Biochemist: The target is DNA-directed RNA polymerase subunit M from Acidianus, possibly just one domain of it, and the binder is a nanobody. Residues are numbered sequentially along each chain as shown.
Target: MTNKKEKRTAIITQSDFLYGICVFRGQFLEHLFLDKNKDKLINSFKTSSIYNEVNTFDEDPLLKSICQNILDKLSQKINKIKS
Starting nanobody: QVQLVESGGGPVEAGGSLRLSCAASGRTSRIKSMAWFRQAPGKEREFLSVLRWIDGSTSIADSVKGRFTMSRDPAKITVYLQMNGLKPEDTAVYYCAASSINIYGYYENDLLYDDWGQGTQVTVSS

Co-folded model of the target and the binder:
């Protein structure tokens, strides 16, 4: 039986009005939680089954950069739609 | 790489129904969510529905809620869009999209989708 554990890293970040939690397996983004409200975002993440699979929180500079870039692009796109 | 092929479009009378299919091939094991969008002439692409493969859950745009339903075939990487009570304003090219991410919130943003089908035309006559 395999005993290989999938390491998952959660990154929380913000761009403008948009909060996000990116959950990575290695360098692959698997799950993306997004909300305008930080408390709702955190609650959605903590009540998900994914929360129990996370090993590391907010400790990888490369993954933080990837997550930030994603949120920056998303918030900019959403702002253009609003205008 | 993932390839998506939509089918089931065509002409239909107002009030009628159509069922669209989107079959995925290639590196399908990396697909975590699939979505339906449409684009009417002269309009921006509009989100319709998303299905998250982890549990089969769906989210549906308010504009089509109650008329459109998204579902999947778990035996193959295929999703469906059941469209009931069709109206002339539903006339559009319907696109299937896939993402390697399970998306919770703001799933209408097309930047989140890596792979897109060629689209299938739906034309609703009055």
């Amino acid at each position: 039986m395999t005993n290989k554990k999938e390491k998952r890293t959660a990154i929380i970040t913000q761009s403008d009005f948009l909060y996000g939690i990116c959950v990575f397996r290695g360098q692959f983004l698997e799950h993306l939680f997004l909300d305008k409200n930080k408390d709702k975002l955190i609650n959605s993440f903590k009540t998900s089954s994914i929360y129990n699979e996370v090993n590391t929180f907010d400790e990888d500079p490369l993954l933080k950069s990837i997550c930030q870039n994603i949120l920056d692009k998303l918030s900019q796109k959403i702002n253009k739609i609003k205008s | 790489q993932v390839q998506l092929v939509e089918s089931g479009g065509g002409p239909v009378e107002a009030g009628g129904s159509l069922r669209l299919s989107c079959a995925a091939s290639g590196r399908t094991s990396r697909i975590k969510s699939m979505a339906w969008f449409r684009q009417a002439p002269g309009k921006e692409r509009e989100f319709l529905s998303v299905l998250r493969w982890i549990d089969g859950s769906t989210s549906i745009a308010d504009s089509v809620k109650g008329r459109f339903t998204m579902s999947r075939d778990p035996a193959k990487i295929t999703v469906y869009l059941q469209m009931n009570g069709l109206k002339p304003e539903d006339t559009a090219v319907y696109y299937c999209a896939a993402s390697s991410i399970n998306i919770y919130g703001y799933y209408e943003n097309d930047l989140l989708y890596d792979d897109w089908g060629q689209g299938t035309q739906v034309t609703v006559s009055s």
Structures and outcomes alike are computed, not measured: each binding effect is a prediction, made by scoring a modelled interface.

Biochemist: Begin with I54R, in CDR2 of the binder. I54 makes only slight contact with the target's H31. Is the I54R variant a poorer binder of the target than the starting design?

Structural biologist: No, it is predicted to be an equivalent binder, so the starting design remains the running best. R54 forms a salt bridge with the target's E53. Perhaps that opposite-charge pairing only makes up for the greasy side chain it replaces.

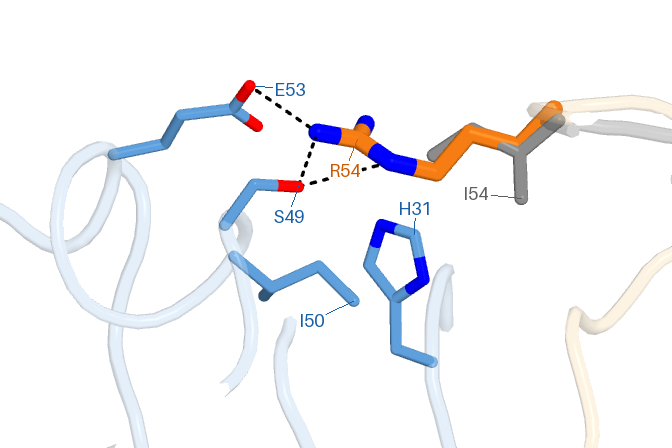
I54R in close-up, with the old side chain in gray, the new one in orange and the target's H31, S49, I50 and E53 in blue. Dashes in these pictures mark polar contacts in a single prediction; the text counts only contacts that most of the models share.

Biochemist: Next is a double mutant in CDR3, I101L with I103H. I101 sits against the target's L29, H31 and L32, while I103 just grazes L32. Does the pair undermine what the running best already does well against the target?

Structural biologist: Yes, the prediction is that it undermines it, and the pair is dropped. The model gives no reliable placement for either new side chain, so there are no contacts to reason from. Nor can the loss be assigned to one substitution. Histidine is more polar than isoleucine, which may suit a spot beside L32 less well.

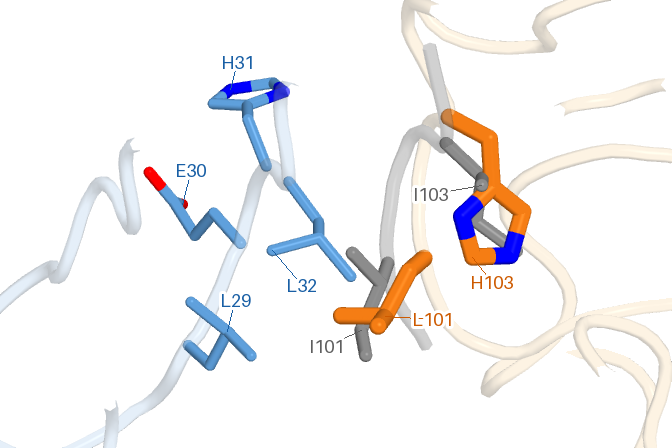
Close-up of I101L and I103H, with the target's L29, E30, H31 and L32.

Biochemist: S57R is in CDR2, where S57 has no lasting contact with the target. Would the S57R variant be preferred over the running best for engaging the target?

Structural biologist: Yes, it is predicted to bind better, and it becomes the running best. Yet R57 doesn't settle on the target either. The one change is in CDR3, where the binder's Y104 picks up an H-bond to the target's H31. The contacts don't really explain the gain.

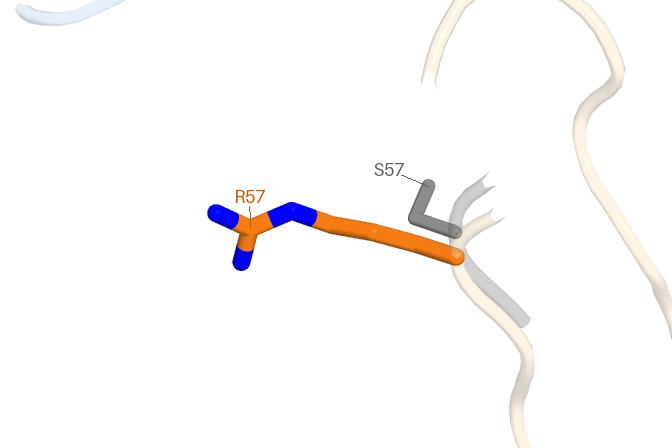
Close-up of S57R, with no target residue near enough to be drawn.

Biochemist: Y106E swaps a large aromatic in CDR3 for a small acid. Y106 covers the target's L18, L34, D35, K36 and I78. Is this mutant a poorer binder than the running best?

Structural biologist: No, it is predicted to be equivalent, and the running best stays. E106 keeps only L34 and K36, and lies near the like-charged D35. Elsewhere, the binder's N109 gains an H-bond to the backbone of the target's L74. Attraction between E106 and K36 may help offset the lost aromatic surface.

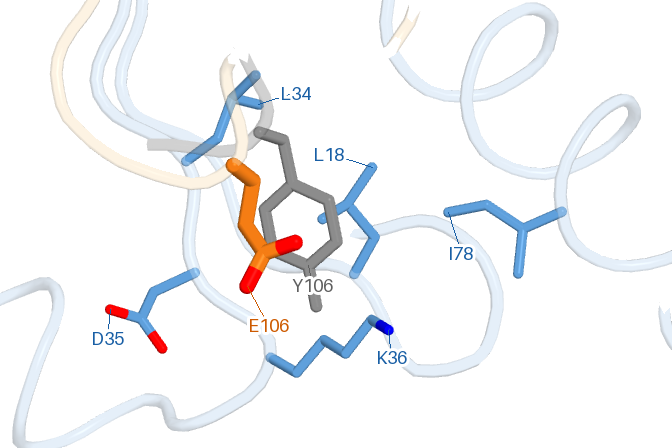
Close-up of Y106E, with the target's L18, L34, D35, K36 and I78.

Biochemist: Now Y104R, also in CDR3. Y104 lies against the target's H31 and F33, H-bonds to H31, and pairs through its backbone with L32 and L34. Does arginine undermine that?

Structural biologist: Yes, it is predicted to undermine it, so Y104 stays. R104 keeps the backbone H-bonds and the contact with F33, but loses H31 altogether. A charged, non-aromatic chain is probably a weaker partner for this surface than tyrosine's ring.

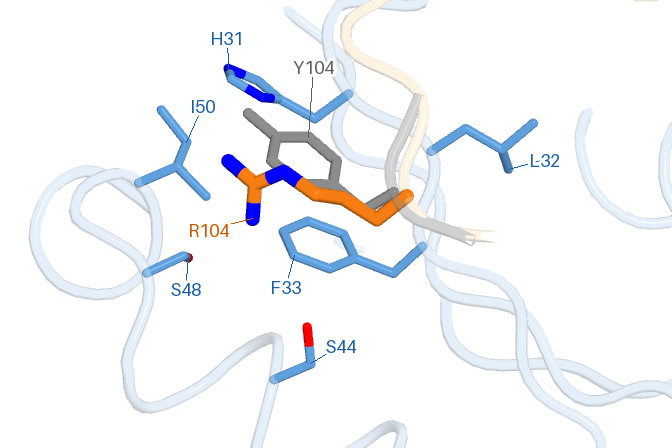
Close-up of Y104R, with the target's H31, L32, F33, S44, S48 and I50.

Biochemist: S100V is at the start of CDR3, where S100 makes only marginal contact with the target's L29. Would the valine variant be preferred over the running best?

Structural biologist: No, the running best is predicted to bind better and is kept. V100 touches L29 just as lightly, and the binder's N109 even gains contact with the target's K77. Nothing in the contacts accounts for the drop.

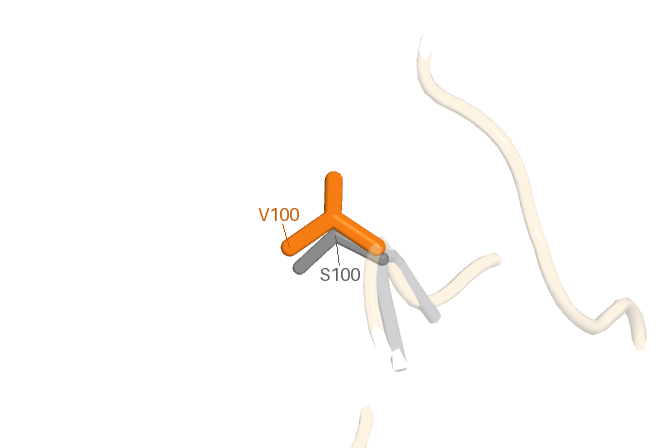
Close-up of S100V, with no target residue near enough to be drawn.

Biochemist: Back to Y104, this time Y104M: greasy, but neither aromatic nor able to replace the H-bond to H31. Is it a poorer binder than the running best?

Structural biologist: Yes, a far poorer one by prediction, and it is rejected. M104 retains the backbone H-bonds to the target's L32 and L34 and still meets F33, but not H31. The binder's N102 now H-bonds to H31, giving up its H-bond to the backbone of E30. As with arginine, the likely cost is the lost aromatic ring.

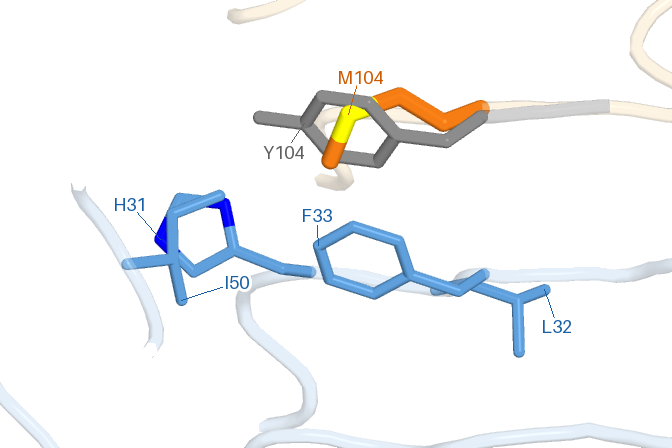
Close-up of Y104M, with the target's H31, L32, F33 and I50.

Biochemist: The next mutant carries three CDR3 substitutions: N102K, G105W and L112Y. N102 sits on the target's H31, and both its backbone and its side chain H-bond to this strand. G105 lightly meets L34, and L112 rests on L74. Does the trio undermine the running best?

Structural biologist: Yes, severely, according to the prediction, and none of the three is kept. The modelled pose is too uncertain to give contacts. All three side chains are bulkier than those they replace, so crowding is a plausible cause, but the substitutions can't be told apart.

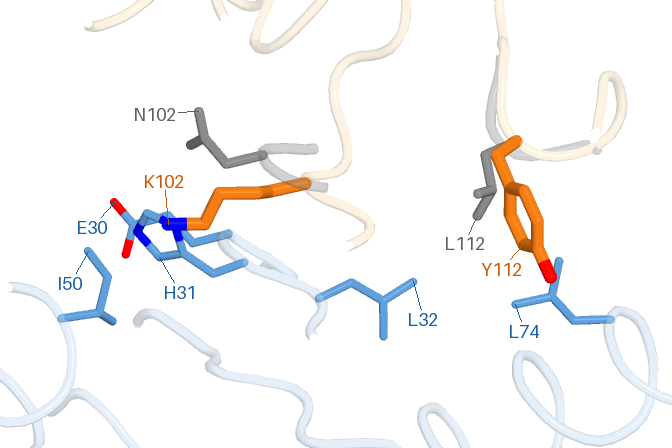
Close-up of N102K and L112Y, laid onto the earlier design's pose, with the target's E30, H31, L32, I50 and L74.

Biochemist: Another triple: Y104F, Y106E and L111I. Y104 and Y106 make the contacts we have described, and L111 lies along the target's K73 and K77. Would this variant be preferred for engaging the target?

Structural biologist: No, the running best is predicted to bind far better, and it stands. Again no dependable pose emerges. Y106E alone came out even, so the trouble probably lies in the other two substitutions or in the combination. The model can't say which.

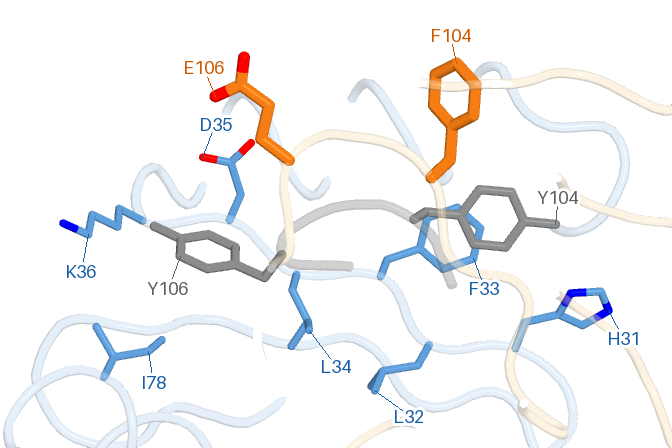
Close-up of Y104F and Y106E, laid onto the earlier design's pose, with the target's H31, L32, F33, L34, D35, K36 and I78.

Biochemist: Then Y104N with D110N. Y104 has its usual contacts, and D110 forms a salt bridge with the target's K77. Is the double mutant a poorer binder?

Structural biologist: Yes, far poorer by prediction, so both original residues stay. The pose is unreliable here too. Asparagine has no aromatic ring at 104 and no charge to pair with K77 at 110. Either loss could matter, and their shares can't be separated.

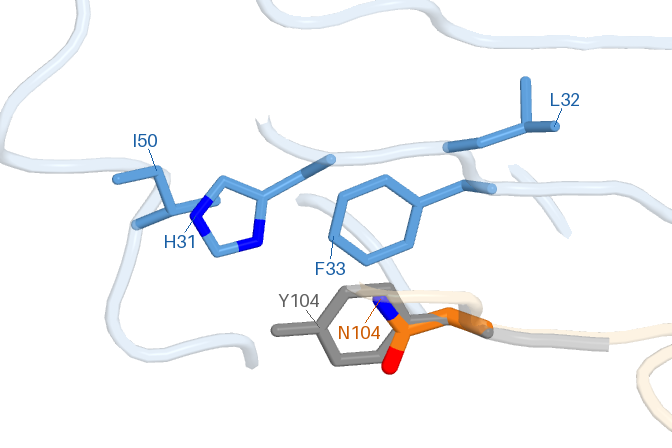
Close-up of Y104N, with the target's H31, L32, F33 and I50.

Biochemist: I101V trims one carbon from a CDR3 side chain that rests on the target's L29 and H31. Does it undermine the running best?

Structural biologist: No, it is predicted to keep pace, without displacing the running best. V101 covers L29, H31 and L32. Both side chains are branched and greasy, which probably explains why they are interchangeable here.

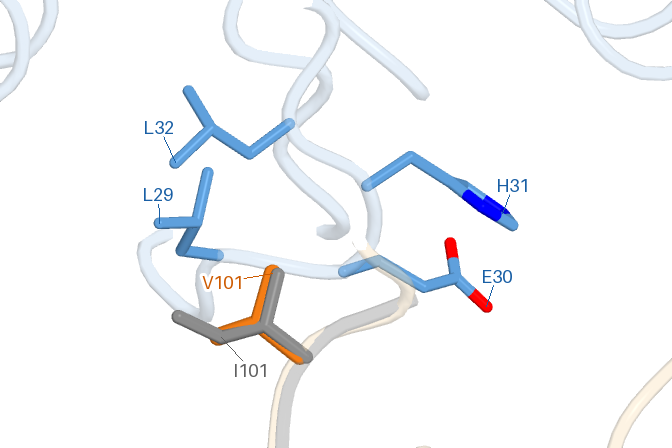
Close-up of I101V, with the target's L29, E30, H31 and L32.

Biochemist: I54R returns, now paired with L111I. I54 still only brushes the target's H31, and L111 touches K73 and K77. Would the pair be preferred over the running best?

Structural biologist: Yes, it is predicted to bind better, and both substitutions are carried forward. R54 now lies on the target's H31 and I50 and H-bonds to S49, while I111 reaches K73, L74 and K77. The added contacts fit the gain, but it belongs to the pair: I54R alone was neutral in the starting design, and L111I has not been tested alone.

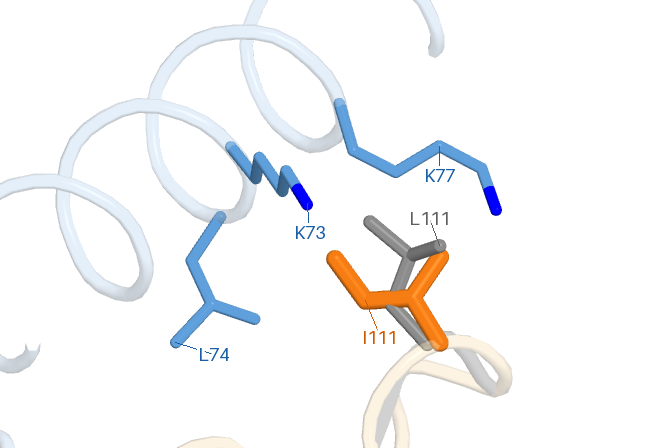
Close-up of L111I, with the target's K73, L74 and K77.

Biochemist: Three substitutions together: R54K in CDR2, N102S and N109L in CDR3. R54 has the contacts just described, N102 H-bonds to E30 and L32 and sits on H31, and N109 rests on L74. Is this mutant a poorer binder than the running best?

Structural biologist: No, it is predicted to be a better one, and all three are kept. K54 contacts the target's I50 and forms a salt bridge with E53. S102 keeps the backbone H-bonds and the contact with H31, and L109 moves onto I78. The binder's Y104 loses its H-bond to H31, and I111 its contact with K73. Greasy L109 against I78 is a plausible source of the gain, but this mutant alone can't show it.

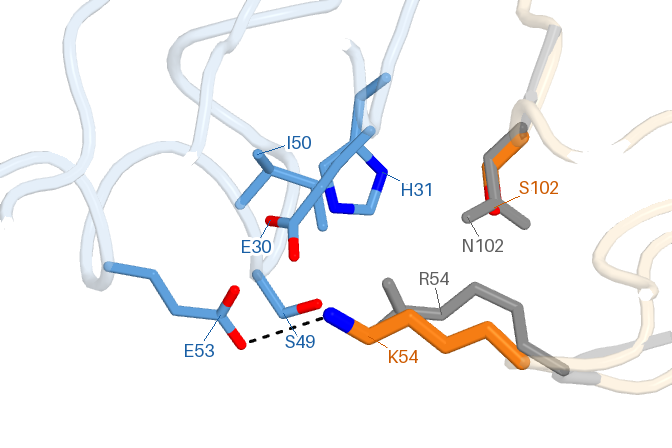
Close-up of N102S and R54K, with the target's E30, H31, S49, I50 and E53.

Biochemist: L109N tests that by reverting one position. L109 sits on the target's I78. Does asparagine undermine the running best?

Structural biologist: Yes, it is predicted to undermine it, so L109 stays. N109 goes back to L74, while K54 loses both I50 and E53. Y104's H-bond to H31 and I111's contact with K73 return, but don't rescue the mutant. This supports leucine at 109, probably because a greasy side chain suits I78 better than a polar one.

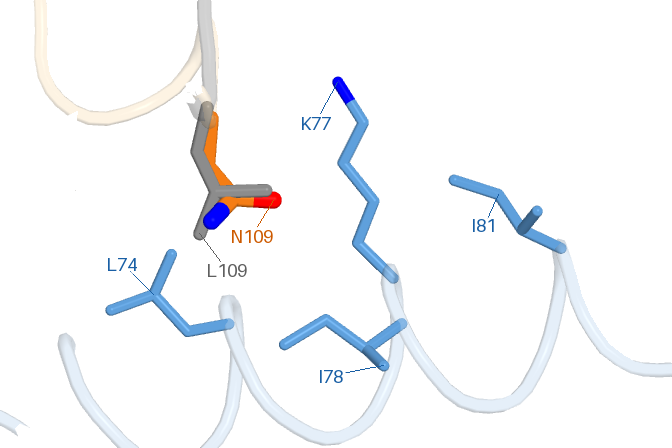
Close-up of L109N, with the target's L74, K77, I78 and I81.

Biochemist: S102N reverts another. S102 H-bonds through its backbone to the target's E30 and L32 and touches H31. Would asparagine be preferred?

Structural biologist: No; neither is predicted to bind better, and S102 remains. N102 makes the same contacts, much of them through the backbone, which may be why the side chain matters little. Y104 regains its H-bond to H31, while K54 loses I50 and E53.

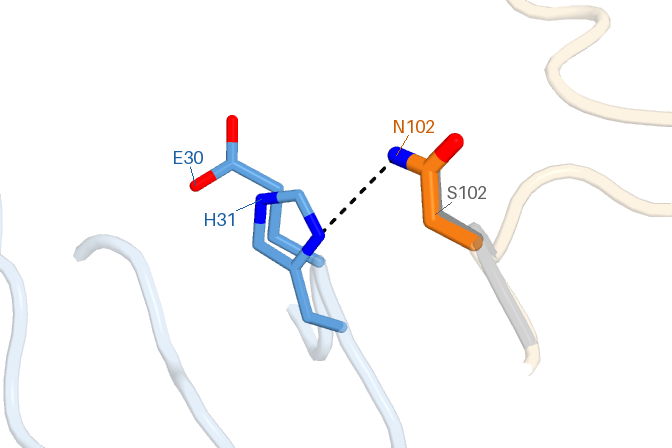
Close-up of S102N, with the target's E30 and H31.

Biochemist: Y104F comes with L109M. Y104 now touches the target's H31 and F33 and keeps its backbone H-bonds to L32 and L34, while L109 sits on I78. Is the double mutant a poorer binder?

Structural biologist: Yes, a poorer binder by prediction, and it is set aside. That is not obvious from the contacts. F104 keeps the backbone H-bonds and meets F33 and I50, M109 spreads over L74, K77 and I78, and S102 gains an H-bond to H31. Against that, F104 no longer touches H31 and K54 loses I50. The blame can't be divided between the two substitutions.

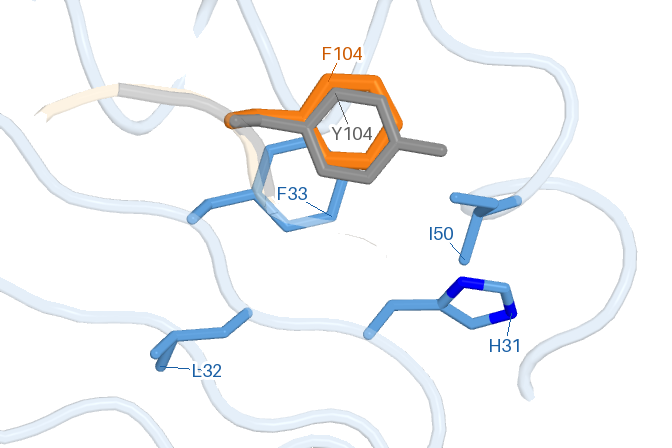
Close-up of Y104F, with the target's H31, L32, F33 and I50.

Biochemist: Y107H is in CDR3, but Y107 has no steady contact with the target. Does histidine undermine the running best?

Structural biologist: Yes, the prediction is that it does, and Y107 is retained. H107 doesn't contact the target either. K54 loses I50 and E53, but S102N showed the same losses at no predicted cost, so they don't explain the result.

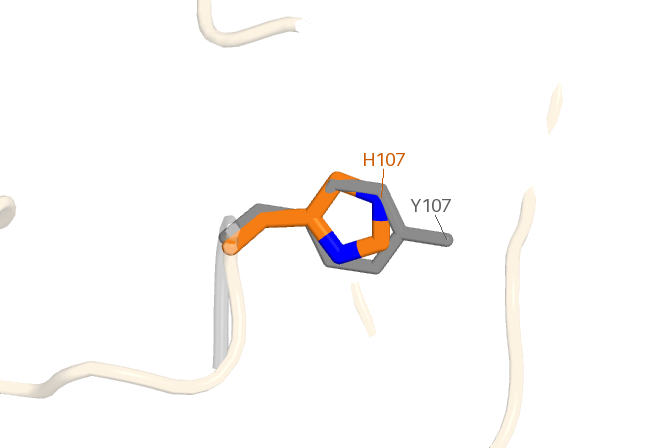
Close-up of Y107H, with no target residue near enough to be drawn.

Biochemist: K54R puts arginine back in CDR2. K54 touches the target's I50 and pairs with E53. Would the arginine variant be preferred over the running best?

Structural biologist: Yes, it is predicted to bind better, and it becomes the running best. R54 keeps the salt bridge with E53, adds an H-bond to S49 and lies on H31, while Y104 gains contact with I50. Arginine's larger charged group can probably serve several polar partners at once.

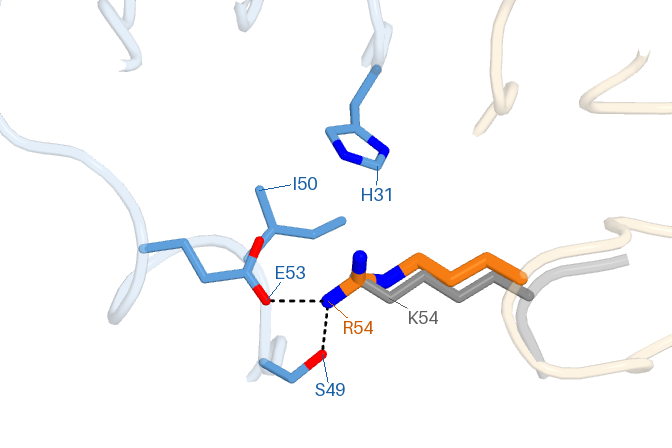
Close-up of K54R, with the target's H31, S49, I50 and E53.

Biochemist: Where does that leave the design?

Structural biologist: That was the last mutant, so this is the overall best, predicted to bind far better than the starting design. It carries I54R, S57R, N102S, N109L and L111I.
Final nanobody: QVQLVESGGGPVEAGGSLRLSCAASGRTSRIKSMAWFRQAPGKEREFLSVLRWRDGRTSIADSVKGRFTMSRDPAKITVYLQMNGLKPEDTAVYYCAASSISIYGYYELDILYDDWGQGTQVTVSS

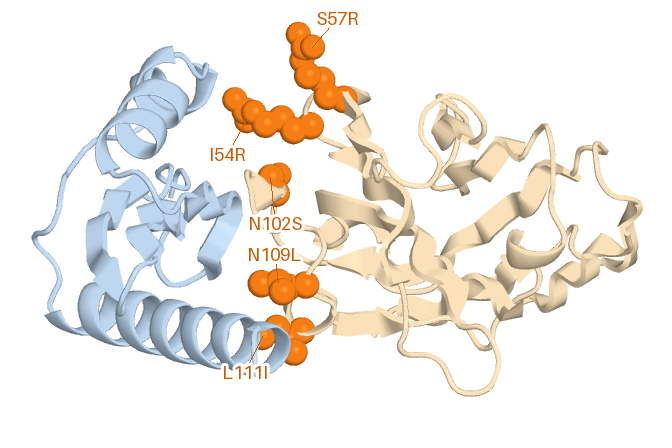
The whole final complex, with the target in pale blue, the binder in pale orange and the side chains that differ from the start as orange spheres.

Biochemist: So what does this target want from a binder?

Structural biologist: The predictions favor a CDR3 that pairs through its backbone with the target's strand from E30 to L34, using binder positions 102 and 104. Position 104 carries much of the interface and favors tyrosine. Arginine and methionine each fail there alone, while phenylalanine and asparagine were tried only in losing combinations. Position 101 needs a branched, greasy side chain, and isoleucine and valine do equally well. Position 102 accepts serine or asparagine.

Biochemist: And around the strand?

Structural biologist: On the helix with K73, L74, K77 and I78, leucine is favored over asparagine at 109. Greasy residues at 111 and 112 and an acid at 110 to pair with K77 fit the modelled surface, though none of these was tested alone. At 106, tyrosine and glutamate come out even. In CDR2, arginine at 54 is favored over lysine, close to S49 and E53, though it gave no gain over isoleucine in the starting design. Arginine at 57 also helps, for reasons the contacts don't show.

Biochemist: What should be avoided?

Structural biologist: Losing the tyrosine at 104, putting a polar residue at 109, and changing several CDR3 contact residues at once, since those combinations mostly fared badly. Valine at 100 and histidine at 107 are also disfavored, so even positions with little or no contact shouldn't be assumed free to change.